# A nanobody against a Sporosarcina DUF4351 protein

The target was a DUF4351 domain-containing protein from Sporosarcina.

Target sequence: MTLADQWREEGLQKGIEKGKQIGKEEALAEVAANQLTERFGKLPVDIKDAIMRADSIALGLLLSNIFRYESVEDVWKYIQ

Starting nanobody, numbered sequentially along the chain: QVQLVESGGGLVQAGGTLKLSCAASGSTSGIYTMAWYRQAPGKQRELVASINSRDYTYYADSVKGRFTISKDNAENTLYLRMNSLKPEDTAVYYCKAKSAEGNDAREYWGQGTQVTVSS

Backbone model:
């Protein structure tokens, strides 16, 4: 195996790991949007956009506290 | 505990440039978003710009195209490059960090750095 083959394989592994992280964040964002829509109805555009851009840490905290929300605006405590 | 220390403020003429820095220290591994806020005398503190762990940025409309937020993860430092400064940008600028701590988010604030833009 050449040095170039090793660099290509490392690039592939980094791409797979990044793809898994992006997929996790997209799935969590979809769950968060669905759960909030079920509880509060159609999401304001700014909130939907913020959820879709959030990282997995923010989404995890948002979802862990969802039963404490009095309104959809409470998501801002965790996203921004 | 997270400590935030801002620097880089000062007096500058309108149209000028400043670069603010915010050094984070302490238990920084839980930090997942950082932001710059500002507060002018007699006004409420307002969000200026933010950046998250995905490098997604947000800018207030009043600063879009003029200000750039960035971070250096290796140095745990947040930056705000401010171009084309206006007298309306005069304020104390605060660094904020949100950290995941248990099942909740904790906010940390710096003491602020004064930016004064003369006409």
């Amino acid at each position: 195996m050449t040095l170039a083959d090793q660099w290509r394989e490392e690039g592939l592994q980094k791409g797979i790991e990044k793809g898994k992280q992006i997929g996790k964040e997209e799935a969590l964002a979809e769950v968060a949007a669905n759960q909030l829509t079920e509880r509060f109805g159609k999401l304001p555009v700014d909130i939907k956009d913020a959820i879709m851009r959030a990282d997995s840490i923010a989404l995890g905290l948002l979802l862990s506290n969802i039963f404490r929300y009095e309104s959809v605006e409470d998501v801002w405590k965790y996203i921004q | 505990q997270v400590q935030l220390v801002e620097s880089g403020g000062g007096l500058v003429q309108a149209g000028g440039t400043l670069k603010l820095s915010c050094a984070a220290s302490g238990s920084t591994s839980g930090i997942y978003t950082m932001a710059w806020y500002r507060q002018a005398p007699g006004k409420q503190r307002e969000l200026v710009a933010s950046i998250n762990s995905r490098d997604y940025t947000y800018y207030a409309d009043s600063v879009k195209g003029r200000f750039t937020i960035s971070k250096d993860n290796a140095e745990n430092t947040l930056y705000l490059r401010m171009n084309s400064l206006k007298p309306e940008d005069t304020a104390v600028y605060y660094c904020k960090a949100k950290s995941a701590e248990g099942n909740d988010a904790r906010e940390y604030w710096g003491q602020g750095t004064q930016v004064t833009v003369s006409s």

All structures were modelled, and every verdict on binding came from computation rather than measurement.

## S53Y + K98M

Introducing S53->Y + K98->M gave no real shift in predicted binding. In the binder's CDR2, S53 had hydrogen-bonded to target D55; tyrosine instead packed against target D55 and I57 and hydrogen-bonded to target S56. In CDR3, K98 had hydrogen-bonded to the backbone of target W76, K77 and Q80, whereas methionine simply lay against target Y78, I79 and Q80. Neighbouring contacts also shifted, and gains and losses may have cancelled. The starting design remained the parent, the best so far and the basis of the next variant.

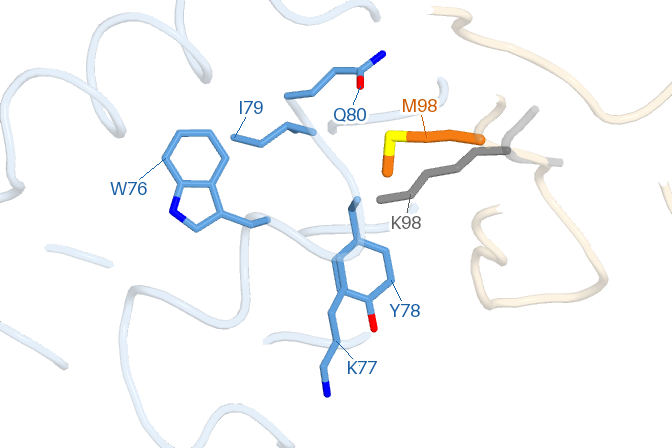
K98->M beside target W76 through Q80, with the old side chain in gray, the new one in orange and target residues in blue. Only one of the repeated predictions is pictured each time, with dashes for its possible hydrogen bonds; the description keeps to bonds found in a majority of the models.

## S53T + Y56S

The thing to know about S53->T + Y56->S is that it strengthened the predicted interaction. Threonine kept a hydroxyl at binder position 53 and still hydrogen-bonded to target D55. Further along CDR2, Y56 had packed against target R53. The smaller serine only grazed that arginine, and binder Y58 now packed against it. Removing one ring may have made room for the other, though neither mutation was tested alone. Both were carried forward.

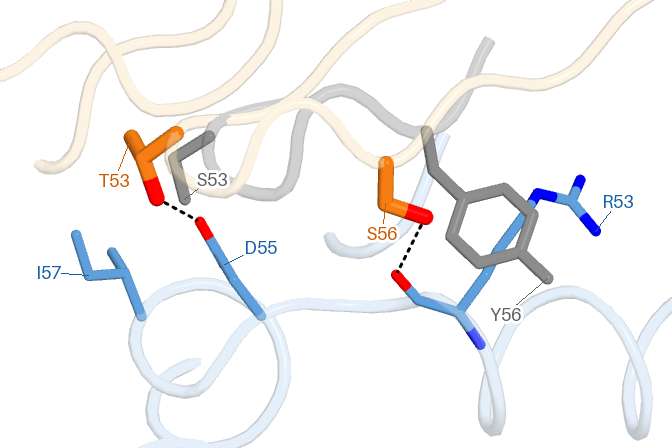
S53->T + Y56->S with target R53, D55 and I57.

## Y32V

For the Y32->V variant, expected binding was far weaker than the parent's. In the binder's CDR1, Y32 had rested against target I57, A58 and L61 while hydrogen-bonding to the backbone of target Y78. With valine, the complex could not be modelled reliably. Valine is hydrophobic but short and has no hydroxyl, so it probably could neither cover this patch nor reach the backbone. Tyrosine stayed.

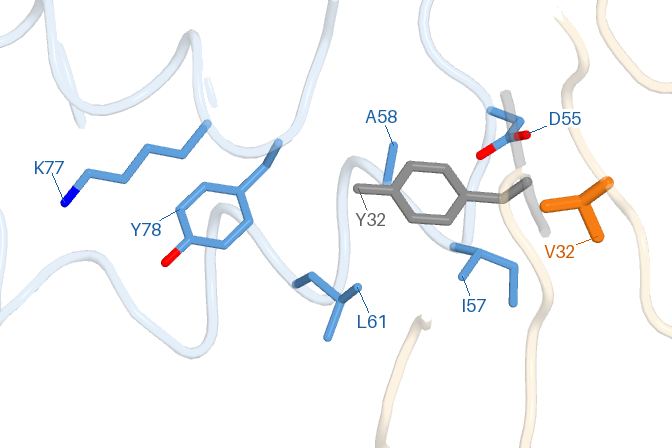
Y32->V near target I57, A58, L61 and Y78.

## Y32R + G102K

Introducing Y32->R + G102->K brought a steep decline in predicted binding. Arginine replaced the ring that had covered target I57, A58 and L61, and lysine replaced a CDR3 glycine that had only brushed target L61. No trustworthy binding arrangement emerged. Both mutations put positive charge near a nonpolar surface, a plausible cost, but this variant could not apportion the blame. The parent was kept.

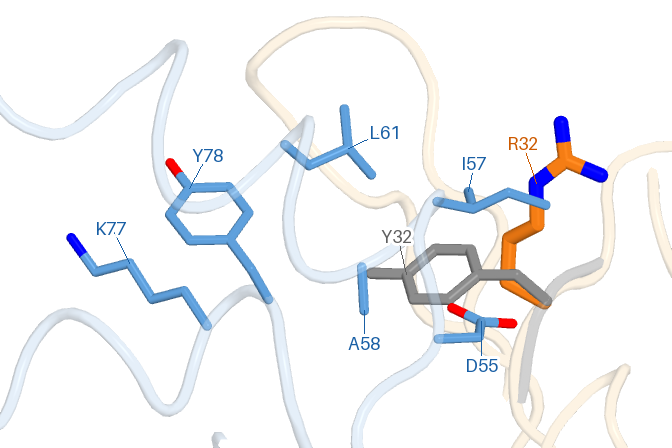
Y32->R, with the variant laid onto the earlier design's pose, near target I57, A58, L61 and Y78.

## N52K + Y58I

The pair N52->K + Y58->I greatly weakened the modelled interaction. In the binder's CDR2, N52 had hydrogen-bonded to the backbone of target R53 and packed against target D55. Lysine kept only the packing and made no salt bridge with the aspartate. At binder position 58, isoleucine still lay against target R53, as tyrosine had. The missing backbone bond was one likely cause, although losing the ring could also have mattered. Neither mutation was retained.

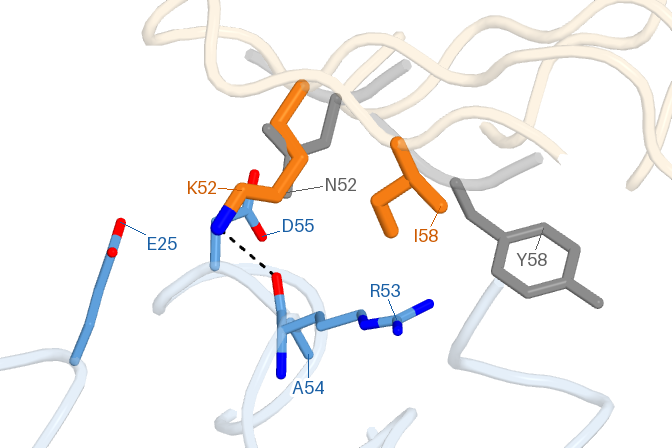
N52->K + Y58->I with target R53, A54 and D55.

## Y58G

With Y58->G, binding was expected to be weaker than the parent's. Binder Y58 had packed against target R53, and glycine made no lasting contact with the target. An aromatic ring offers a broad face to an arginine side chain, so this isolated mutation suggested that the contact was useful. Glycine may also have loosened the binder's backbone. Y58 stayed.

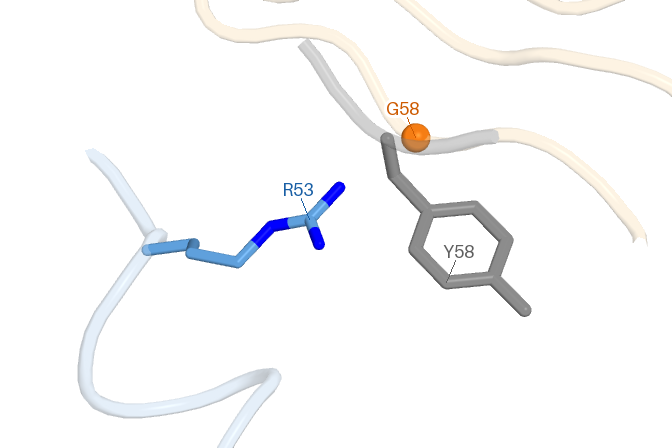
Y58->G beside target R53.

## Y32R

Introducing Y32->R alone produced a large drop in predicted binding, and again the binder could not be placed with confidence. The arginine was therefore sufficient for such a loss without G102->K. It has the length that valine lacks, but its charged tip was presumably a poor substitute for an aromatic ring against target I57, A58 and L61. The parent was unchanged.

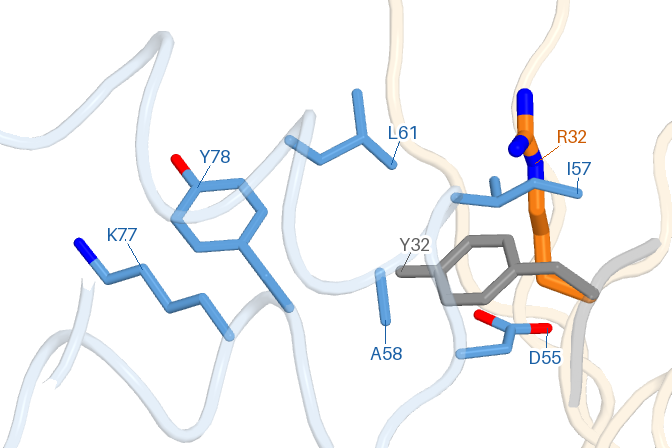
Y32->R, superimposed on the earlier design's pose, with target I57, A58, L61 and Y78.

## G30S + R54I

The thing to know about G30->S + R54->I is that it was predicted to strengthen the interaction. Binder position 30, in CDR1, made no persistent target contact as either residue. In CDR2, R54 had packed against target E25 and D55 and formed a salt bridge with E25. Isoleucine kept the packing without the charge, and neighbouring binder T53 gained a backbone hydrogen bond to target D55.

A surface salt bridge can be worth little once the cost of shedding water and immobilizing a long side chain is paid. A better-settled CDR2 might explain the gain, but an indirect effect of S30 could not be excluded. Both mutations entered the parent.

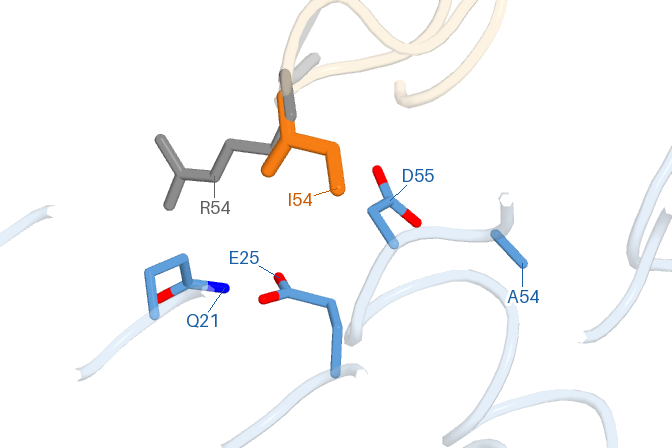
R54->I with target Q21, E25, A54 and D55.

## N52V + A105S

For the N52->V + A105->S variant, predicted binding fell far below the parent's. Valine at binder position 52 still touched target D55 but had no side-chain group to bond with the backbone of target R53. Binder T53 also lost its hydrogen bonds to D55, and binder I54 its packing against target E25. In CDR3, serine kept alanine's contact with target Y78 and added a hydrogen bond to the backbone of target K77. The visible damage thus lay in CDR2, suggesting that N52 helped position that loop. Both mutations were dropped.

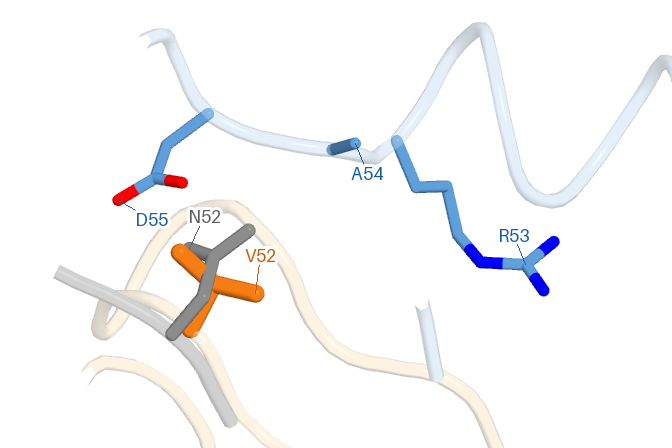
N52->V near target R53, A54 and D55.

## T33I

Introducing T33->I gave an improvement in computed binding. Binder T33, next to Y32 in CDR1, had made no consistent target contact. Isoleucine packed against I79 and Q80 at the end of the target chain. Like threonine, it branches at the beta carbon, but it is larger and nonpolar, so it probably added buried surface with little disturbance to the loop. This variant became the parent.

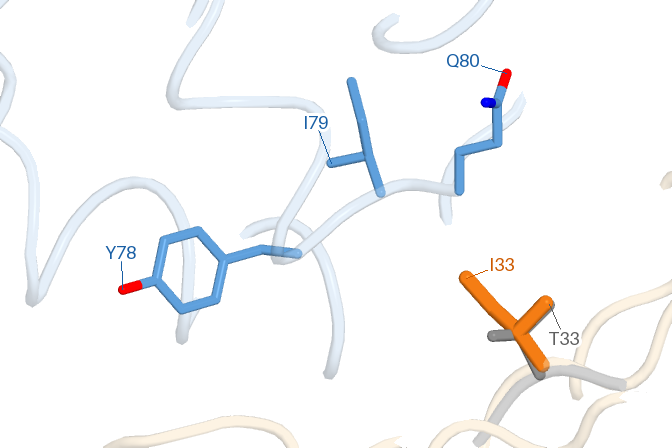
T33->I beside target Y78, I79 and Q80.

## T53I

The same exchange in CDR2, T53->I, weakened the predicted interaction. Binder T53 had made backbone and side-chain hydrogen bonds to target D55. Isoleucine replaced them with packing against target D55 and I57, and binder N52 lost its contact with D55. Here threonine's hydroxyl already had a partner, and extra nonpolar contact apparently did not repay its removal. T53 stayed.

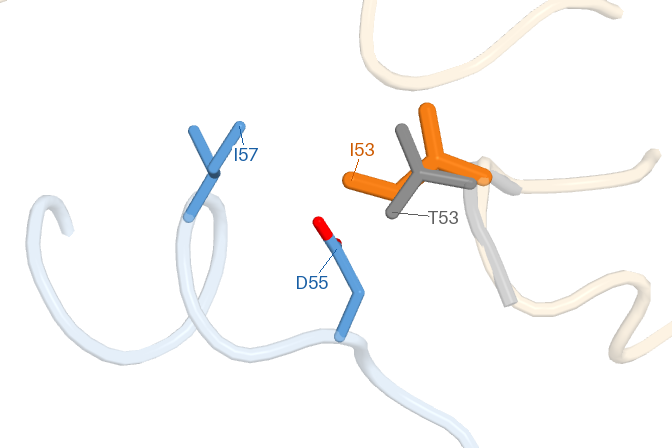
T53->I with target D55 and I57.

## I33T + N103E

For the I33->T + N103->E variant, expected binding was weaker than the parent's. Back at binder position 33, threonine lost the packing against target I79 and only skimmed Q80. In CDR3, N103 had hydrogen-bonded to target S64 and, through its backbone, to target N65; glutamate kept only the latter. Undoing the earlier gain at position 33 could account for the decline, leaving the effect of E103 uncertain. The parent was kept.

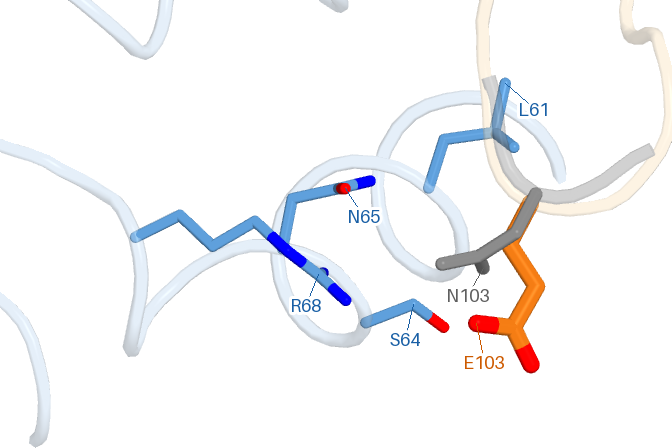
N103->E near target L61, S64, N65 and R68.

## T53K

Introducing T53->K led to a decline in predicted binding. A lysine on the binder might seem a natural partner for target D55, but it made only glancing contact with target D55 and I57, and threonine's hydrogen bonds were gone. The long side chain probably could not place its charge where the short hydroxyl had sat. Threonine was retained.

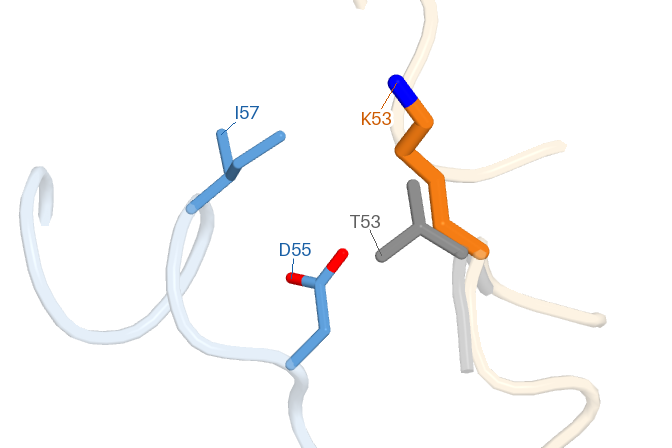
T53->K beside target D55 and I57.

## I33T + Y58V

The thing to know about I33->T + Y58->V is that it sharply weakened the modelled interaction. Binder position 33 lost its packing against target I79 and Q80, while valine at binder position 58 scarcely reached target R53. New contacts from binder T53 to target D55 and from the backbone of binder T57 to target R53 did not compensate. Earlier single mutations had favored the larger residue at both positions, so two costs probably combined. Neither change was kept.

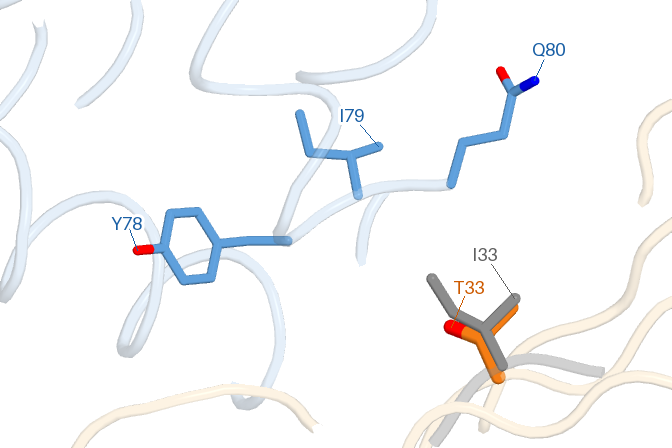
I33->T with target Y78, I79 and Q80.

## S56Q + T57N

With S56->Q + T57->N, both in the binder's CDR2, binding was expected to fall below the parent's. By this stage, binder S56 both packed against target R53 and hydrogen-bonded to its backbone. Glutamine kept only the packing, perhaps because its polar group sat too far out. Binder T57 had lightly touched the same arginine, and asparagine made no stable contact. The lost hydrogen bond was the likelier cause, though it was not isolated. The parent stood.

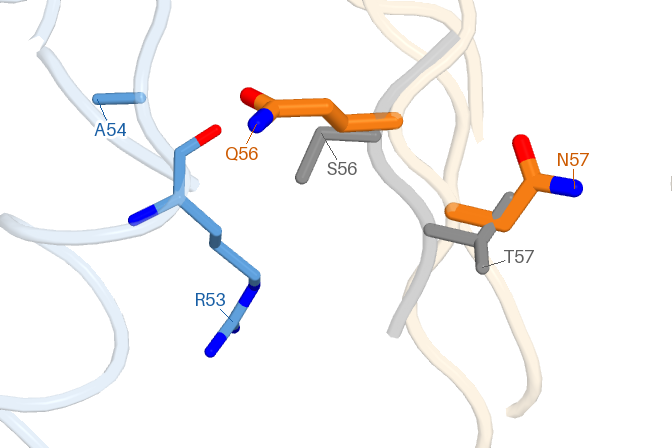
S56->Q + T57->N near target R53 and A54.

## T53L + S56V

Introducing T53->L + S56->V lowered predicted binding. Leucine at binder position 53 packed against target D55 and I57 in place of threonine's hydrogen bonds, and binder N52 lost its contact with D55. Valine at binder position 56 touched target R53 but could not bond to its backbone. Both mutations put hydrocarbon where a hydroxyl had had a polar partner, so either could have contributed. Both were discarded.

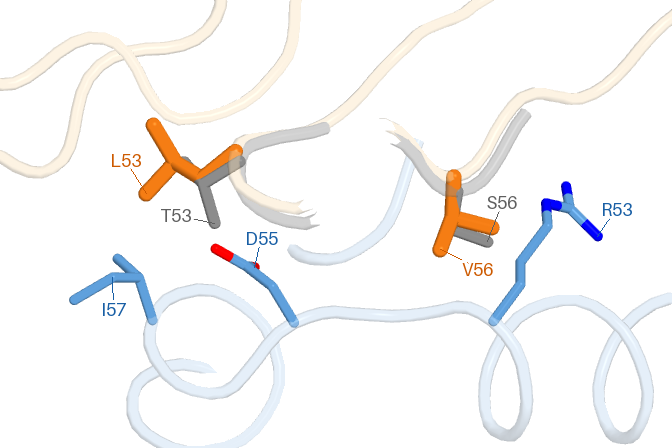
T53->L + S56->V with target R53, D55 and I57.

## N103K + D104E

The CDR3 pair N103->K + D104->E left the predicted interaction about the same. Lysine kept the backbone hydrogen bond to target N65 but lost asparagine's bond to target S64. Binder D104 had formed a salt bridge with target K77, whereas glutamate merely brushed target L61. The contacts did not explain why these losses cost so little. The parent was retained.

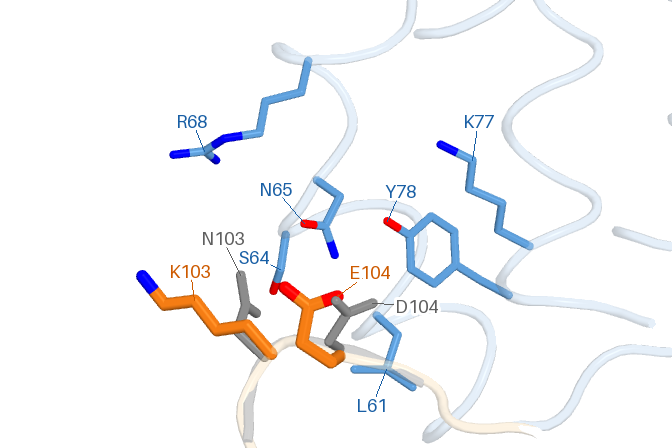
N103->K + D104->E with target L61, S64, N65 and K77.

## What the target wants from a binder

The best design carried G30->S, T33->I, S53->T, R54->I and Y56->S. Its interface was modelled with confidence, and its predicted binding was far stronger than that of the start.

Final sequence: QVQLVESGGGLVQAGGTLKLSCAASGSTSSIYIMAWYRQAPGKQRELVASINTIDSTYYADSVKGRFTISKDNAENTLYLRMNSLKPEDTAVYYCKAKSAEGNDAREYWGQGTQVTVSS

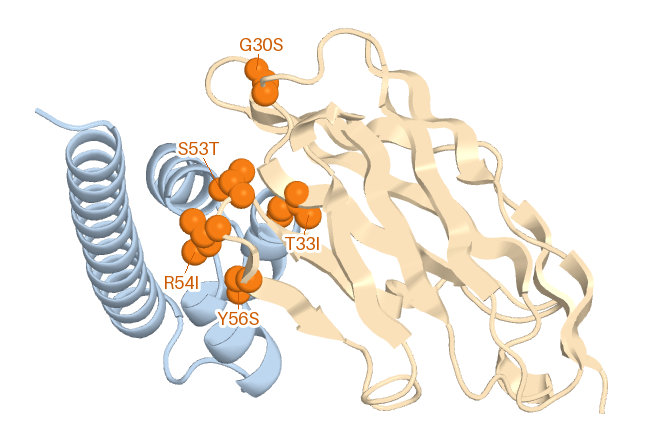
The whole final complex, with the target in pale blue, the binder in pale orange and side chains that differ from the start as orange spheres.

In CDR1, the predictions favored tyrosine at binder position 32, covering target I57, A58 and L61 and bonding to the backbone of target Y78. Beside it, they favored the nonpolar bulk of isoleucine at position 33, against target I79 and Q80.

In CDR2, they favored short polar side chains: binder N52 and S56 for the backbone of target R53, and binder T53 for target D55. Packing came from binder Y58 against target R53 and binder I54 against target E25 and D55. The evidence for positions 52, 54 and 56 came only from paired mutations.

In CDR3, binder K96 and K98 bonded to the backbone at the target's C-terminal end, N103 reached target S64 and N65, D104 paired with target K77, and A105 lay against target Y78. Positions 98, 103 and 104 appeared more tolerant, again judged only from pairs.

The predictions argued against replacing binder Y32 with a small or charged residue, shrinking binder I33 or Y58, or giving up the CDR2 hydrogen bonds for bulk, although tyrosine at position 53 was tolerated alongside K98->M. Opposite charge alone was a poor guide: neither lysine placed near target D55 formed a salt bridge, and the bridge to target E25 was lost in a variant predicted to bind better.